# A helical minibinder against a cold-shock protein

The starting minibinder, 75 residues long, covered a β-sheet face of a cold-shock protein from Alphaproteobacteria, where exposed aromatic rings lay among charged side chains. Structures were modelled, and every effect on binding is a prediction drawn from them, not a measurement.

Target sequence: MITGTVKLFHSSKGYGFIRRDTGGRDVFVHHSAVQIAGLTDLRKGQKLSFEIFDNQGKLAAKNLRIHGVLENPSQDSSTSSGETQHARCEMSPKIVERTEVKRTPITRTALEAALAEAVRARDTQCEGLVGIIVERVNPAPPGGTNWSVKGVKYGKAERDRCDIALSACVEQMQREFEVSG

Starting binder: NDEDIIEEYKDLFEEMKKRVKKRGSFTEEDRIWMAMGLYEAMKERAEENGEDEIDEKEFERAFDLFEKAFKKALQ

Backbone model:
């Protein structure tokens, strides 16, 4: 998932745009994605996480999750644990949904290298990509990925092309690999 | 003024015009694609002028103009 801040949202017109925290092109969001997330609207300045998908060569958001708004004031006392409200995931006794997802363990450094190479290979305009930064995350659903992209160093690569390629690579590699370090 | 907006974003306008005419429809997906294309085009123009943000009023005007034109073309 990628994090960002709402730039604008026109509920009467049914769309808006999100600025990514990593930089790059702003991402379109349709009000249907807002409704699916259980929200009535978005507000300028709202922090959220989302997934990017390619809509005919343009970036759009799905699977929206609001940050800050979902954090209840009662959670401020545990600021050192900036985890989700339910911080009892795979770091606790095993309450396991039986998922048969097998992922190959990979170091963070190797994963970052593999992602960068995969992105460069998908598009000649991505060949100038400098690197990709990965972070460990708690799997949101049981059996989900334990890593996500934290940042991208585009260098001379075309940012929009790299973002499209990266989204495809991340989706595939999150199913195949898990970070061991 | 309206003609200046269409000329400024002519490539997008003509692409949308061809889609709408070929299919005989202007769908919600078309509106979404158009909104994304206009935003990207205006963002690129703003960057060429050394600006950080698009002109939101210009975006709204262009979007409404395109939407009106394409709905009228189908009638």
């Amino acid at each position: 998932m990628i994090t960002g801040t709402v730039k604008l949202f026109h509920s009467s017109k049914g769309y808006g745009f999100i600025r990514r925290d990593t930089g790059g092109r702003d991402v379109f969001v349709h009000h249907s994605a807002v409704q699916i997330a259980g929200l009535t609207d978005l507000r300028k300045g709202q922090k959220l996480s989302f997934e990017i998908f390619d809509n005919q060569g343009k970036l759009a958001a799905k699977n929206l999750r609001i940050h800050g708004v979902l954090e209840n004031p009662s959670q401020d006392s545990s600021t050192s644990s900036g985890e989700t409200q339910h911080a009892r995931c795979e770091m606790s006794p095993k309450i396991v949904e039986r998922t048969e997802v097998k992922r190959t363990p990979i170091t963070r450094t190797a994963l970052e290298a593999a992602l960068a190479e995969a992105v460069r290979a998908r598009d000649t305009q991505c060949e100038g990509l400098v690197g990709i930064i990965v972070e460990r995350v708690n799997p949101a659903p049981p059996g989900g990925t334990n890593w996500s992209v934290k940042g991208v160093k585009y260098g001379k690569a075309e940012r929009d092309r790299c973002d499209i390629a990266l989204s495809a690579c991340v989706e595939q590699m999150q199913r195949e690999f898990e970070v061991s370090g | 003024n309206d003609e200046d907006i269409i000329e400024e974003y002519k490539d997008l306008f003509e692409e949308m015009k061809k889609r709408v005419k070929k299919r005989g429809s202007f769908t919600e997906e078309d509106r979404i694609w158009m909104a994304m294309g206009l935003y990207e085009a205006m963002k690129e123009r703003a960057e060429e002028n050394g600006e950080d943000e698009i002109d939101e009023k210009e975006f709204e005007r262009a979007f409404d103009l395109f939407e009106k034109a394409f709905k009228k073309a189908l009638q």

Binder helices 3 and 4 lay across target Y15, F17 and F28, with polar contacts around the rim. Each variant was built on and compared with the current lead, initially this design.

1. With R19V in helix 2 and E28S, R31Y and E40L in helix 3, predicted affinity decreased sharply. The original side chains had hydrogen-bonded to target Q56, H30 and the K13 backbone, and formed salt bridges with R25 and K58. All four replacements removed a charge, but no reliable pose emerged and none could be singled out.

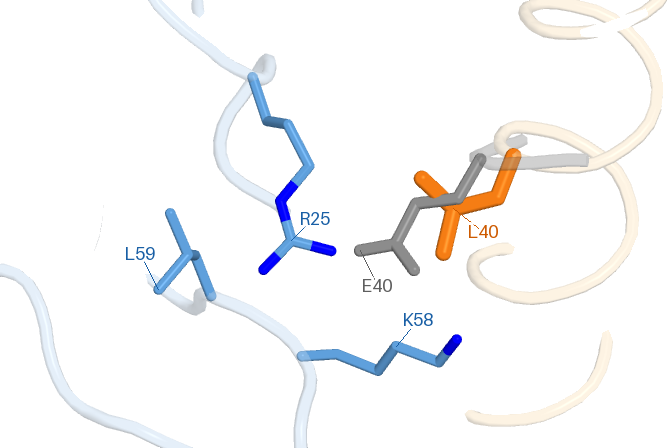
E40L near target R25, K58 and L59, with the old side chain gray, the new one orange and target residues blue. These views use one predicted model apiece and draw its polar contacts as dashes; the text goes by what most predictions agree on, which may be fewer bonds.

2. W33E, M36L, Y39V and E40W, all in helix 3, gave what was expected to be a much weaker binder. The old residues had formed a strip against target F17, F28, R25, D26 and the N55–K58 stretch. Reshaping so much of it plausibly spoiled the fit, though the variant's placement was uncertain.

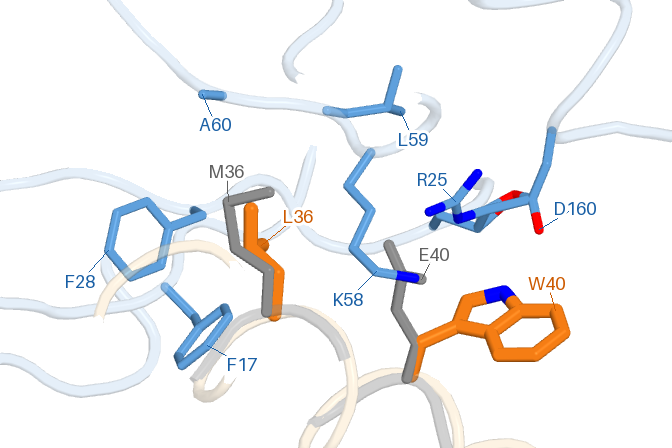
M36L and E40W laid onto the earlier pose, near target F17, R25, F28 and K58.

3. E29A, R31D, W33L and E40D in helix 3 left predicted affinity about unchanged. Binder positions 29, 31 and 33 let go of target Q56, K13 and K58, and the shorter D40 scarcely reached R25 and K58. New packing on target K7, L8 and K13 may have compensated, suggesting that these rim contacts were replaceable.

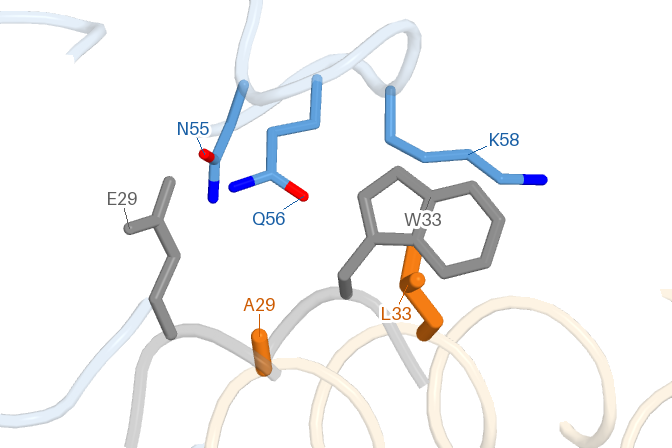
W33L and E29A beside target N55, Q56 and K58.

4. E28P in helix 3 was disfavored by the calculation. The glutamate had hydrogen-bonded to target H30, a bond proline cannot supply. Proline also restricts the backbone, and without a dependable pose the two effects could not be separated.

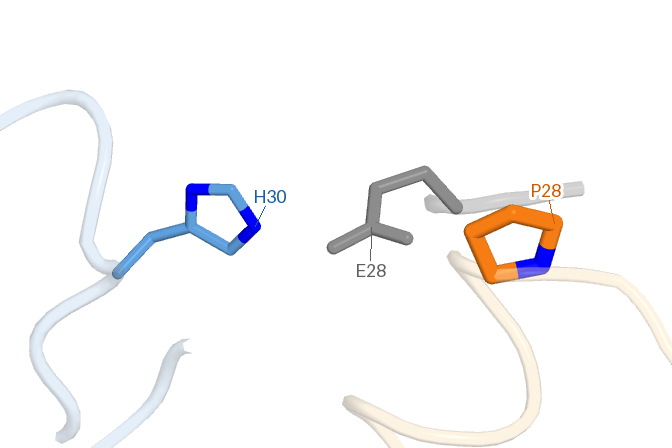
E28P beside target H30.

5. E60I in helix 4 made little difference to the modelled interface. Isoleucine still packed on target H10 but gave up glutamate's hydrogen bond to it and the contact with K13. That bond appeared dispensable.

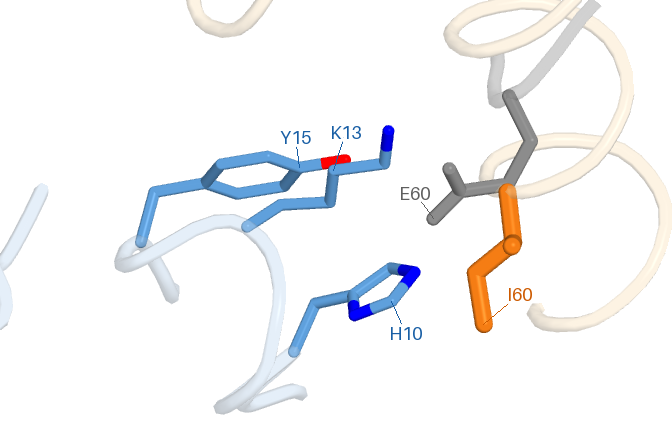
E60I among target H10, K13 and Y15.

6. The modelled interface deteriorated greatly with Y39F and E40M in helix 3, E53D in the following loop and E56F in helix 4. The mutations removed the hydroxyl that bonded to target D26 and the charge paired with R25 and K58, and altered the partners of K7 and L8. The pose was too uncertain to apportion the loss.

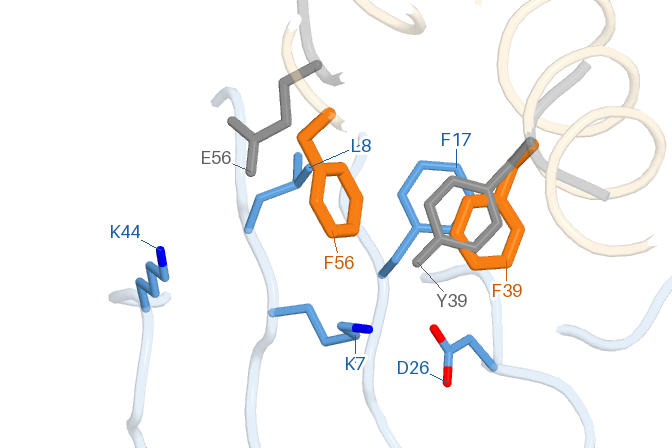
Y39F and E56F with target K7, L8, F17, D26 and K44.

7. Y39L alone, in helix 3, decreased predicted affinity. Tyrosine had both packed on target F17 and hydrogen-bonded to D26, whereas leucine has neither ring nor hydroxyl. No trustworthy pose was found, but a need for that dual role would fit all three disfavored variants that replaced Y39.

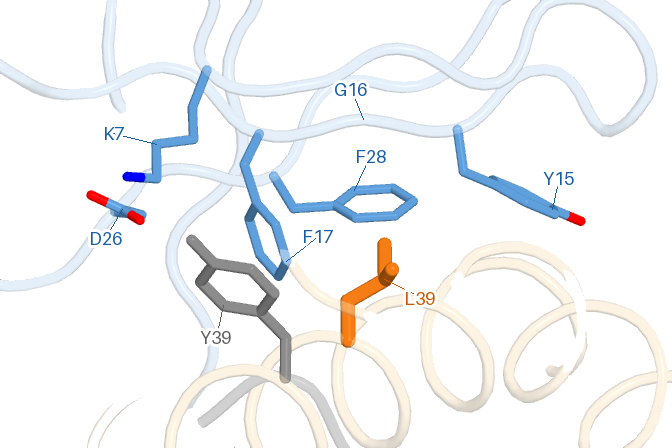
Y39L near target Y15, F17, D26 and F28.

8. The calculation was indifferent to E56Q in helix 4. Glutamine packed on target L8 as the similarly shaped glutamate had, so the charge seemed unimportant here.

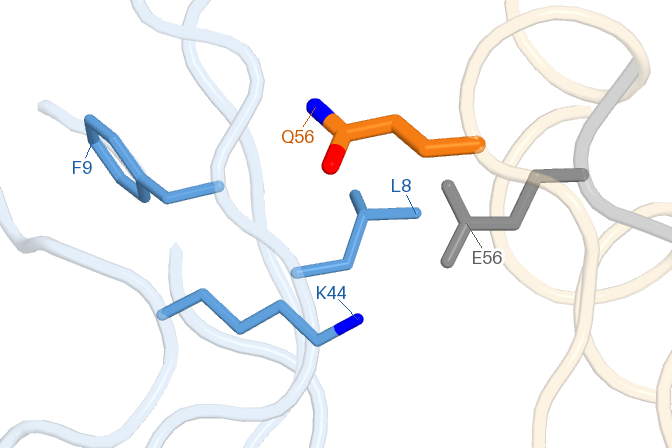
E56Q beside target L8, F9 and K44.

9. R19N in helix 2, R31Q and I32T in helix 3 and E60K in helix 4 together left predicted affinity roughly level. Hydrogen bonds to target Q56, K13, H10 and H30 disappeared, and the smaller T32 retained packing only on F28. Binder K60 lay against target L8 and H10, and gains elsewhere, including binder F59 on L8, perhaps balanced the losses.

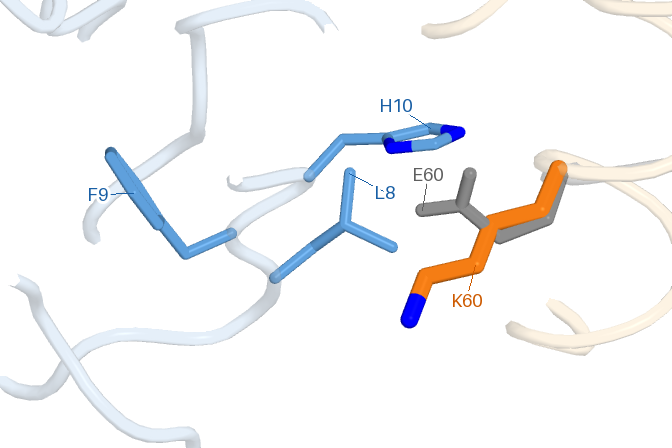
E60K near target L8, F9 and H10, with the old binder laid onto the new pose.

10. With K43E in helix 3, predicted affinity increased, and the variant became the current lead. Lysine had formed a salt bridge with target D26. Glutamate instead packed on R25 and hydrogen-bonded to the D26 backbone, while binder E47 replaced E40 as the salt-bridge partner of R25. This arrangement apparently outweighed the repulsion from the nearby D26 carboxylate.

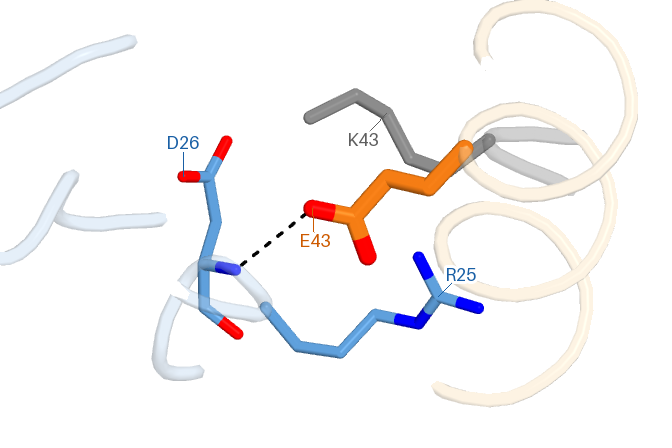
K43E beside target R25 and D26.

11. M36F in helix 3 was strongly disfavored by the calculation. Methionine had packed against target F28 and K58. Its flexible, unbranched chain may have fitted where a rigid ring could not, which would also agree with the earlier variant containing branched M36L. Neither yielded a credible pose.

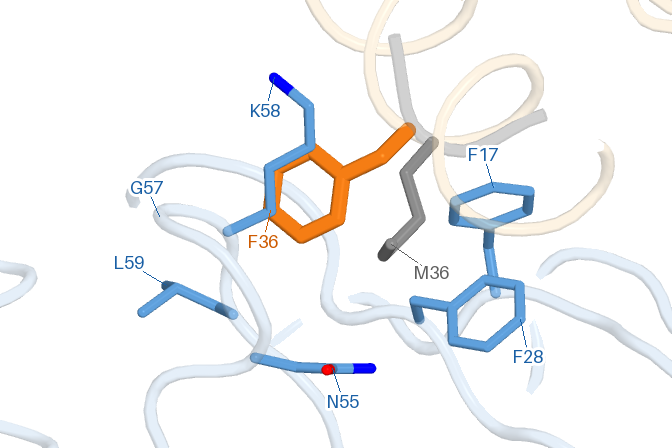
M36F laid onto the earlier pose, near target F17, F28, N55 and K58.

12. The modelled interface improved with W33Y in helix 3, and the mutation was carried forward. Tyrosine packed on target Q56 and K58 just as tryptophan had. The smaller ring may have let its neighbors settle, since binder E29 gained a backbone hydrogen bond with Q56 and M36 regained contact with N55, although E40 came near the like-charged target D160.

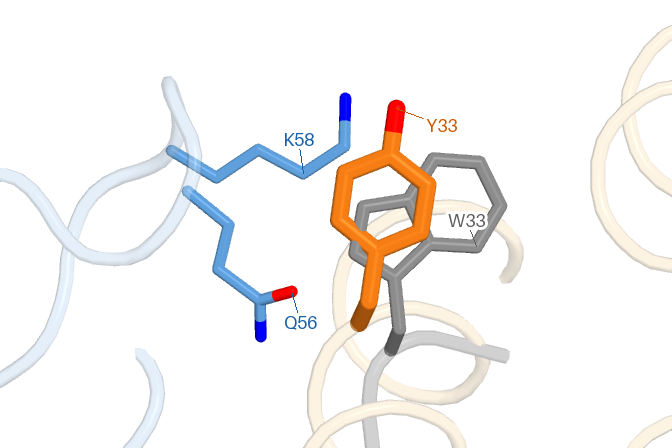
W33Y against target Q56 and K58.

13. G37S in helix 3, G50D and D52Y in the following loop and E60D in helix 4 produced what was expected to be a much stronger binder, the new current lead. S37 still only grazed target K58, and D60 kept its hold on H10. Previously almost unengaged, the two loop positions now met another patch: D50 formed a salt bridge with target K153, and Y52 packed on I133, K150 and G151, where small glycine can leave room for a ring. Binder E44 also paired with target R159, while E53 lost its bridge to K7. The wider footprint probably explained the gain, though no mutation was tested alone.

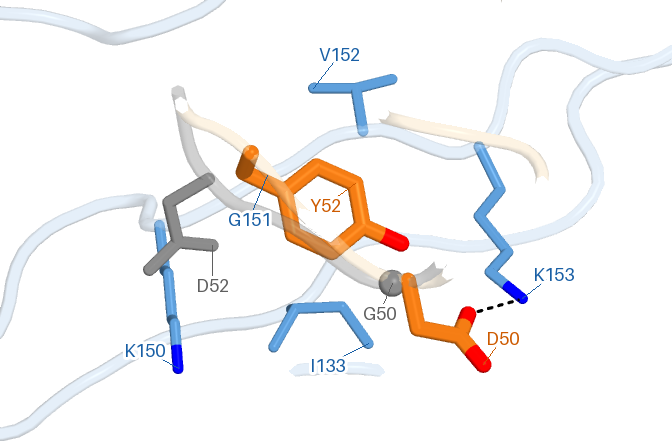
D52Y and G50D near target I133, K150, G151 and K153, with the old binder laid onto the new pose.

14. L12V in helix 2 had no clear effect on predicted affinity. Neither side chain made a lasting contact with the target, so trimming it probably mattered little.

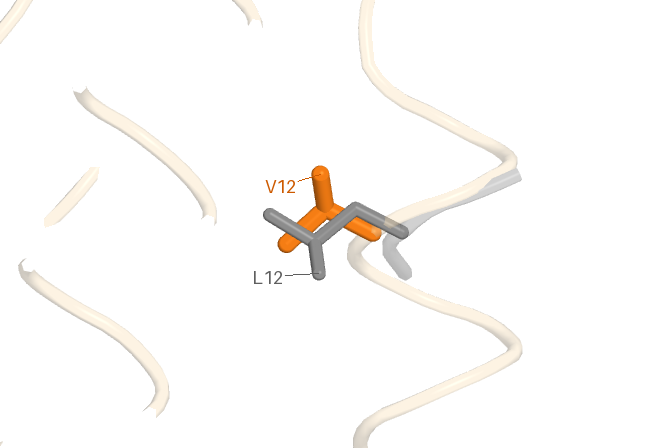
L12V, with no target residue close enough to be drawn.

15. On introducing E53F into the loop, the modelled interface deteriorated. Glutamate had only brushed target K7 and R19, whereas phenylalanine packed on I133, K150 and G151, the patch used by binder Y52. Despite some new contacts, salt bridges from binder E40 to target R25 and from E44 to R159 were lost. The second ring may have competed with the first and shifted the binder.

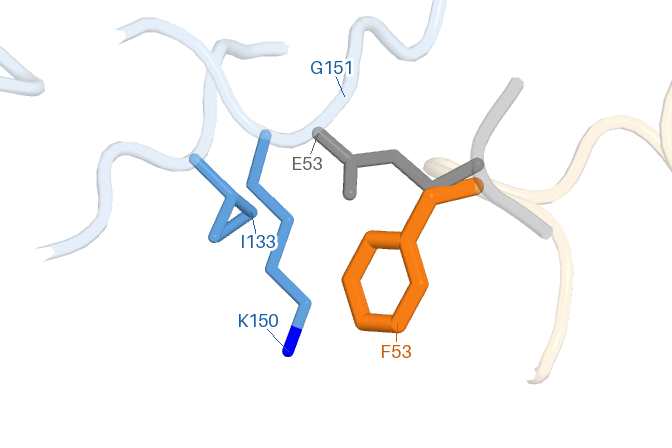
E53F near target I133, K150 and G151, with the old binder laid onto the new pose.

16. K17M in helix 2 was neither favored nor disfavored by the calculation. Neither lysine nor methionine steadily touched the target, consistent with a position outside the interface.

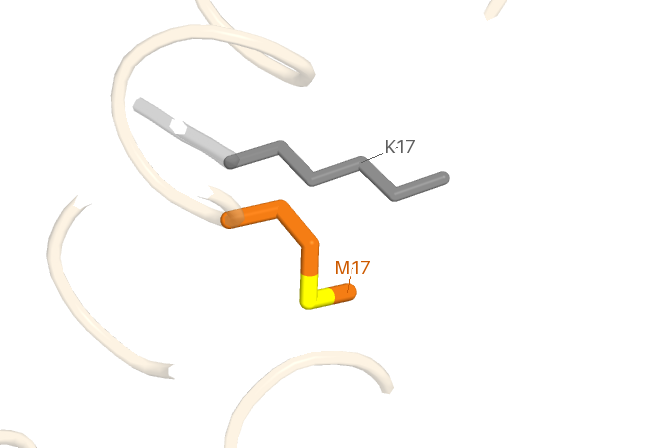
K17M, with no target residue near enough to be shown.

The best design was variant 13, carrying W33Y, G37S, K43E, G50D, D52Y and E60D. It was expected to be a much stronger binder than the start, and its interface was modelled with confidence.

Final binder: NDEDIIEEYKDLFEEMKKRVKKRGSFTEEDRIYMAMSLYEAMEERAEENDEYEIDEKEFDRAFDLFEKAFKKALQ

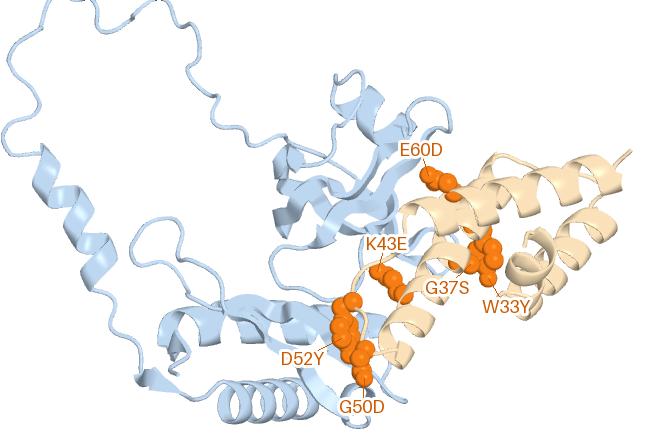
The final complex, with the target pale blue, the binder pale orange and side chains that differ from the start as orange spheres.

The predictions favored nonpolar cover for the target's aromatic face: binder I32 and flexible M36 on F28, Y39 on F17 with its hydroxyl reaching D26, and F59 and F63, neither of them varied, on Y15. At the edge, tyrosine was preferred to tryptophan at binder position 33, against target Q56 and K58.

Beyond that core, they favored acidic binder residues at 40, 43, 44, 47 and 50, facing target R25, K58, K153 and R159, together with one ring at 52 on the I133–K150–G151 patch. Of these, only E43 was tested alone. Binder position 60 accepted varied side chains that stayed against target H10, and several rim hydrogen bonds proved expendable in the models. The calculations argued against proline at binder position 28, phenylalanine at 36, leucine at 39 and a second loop ring at 53.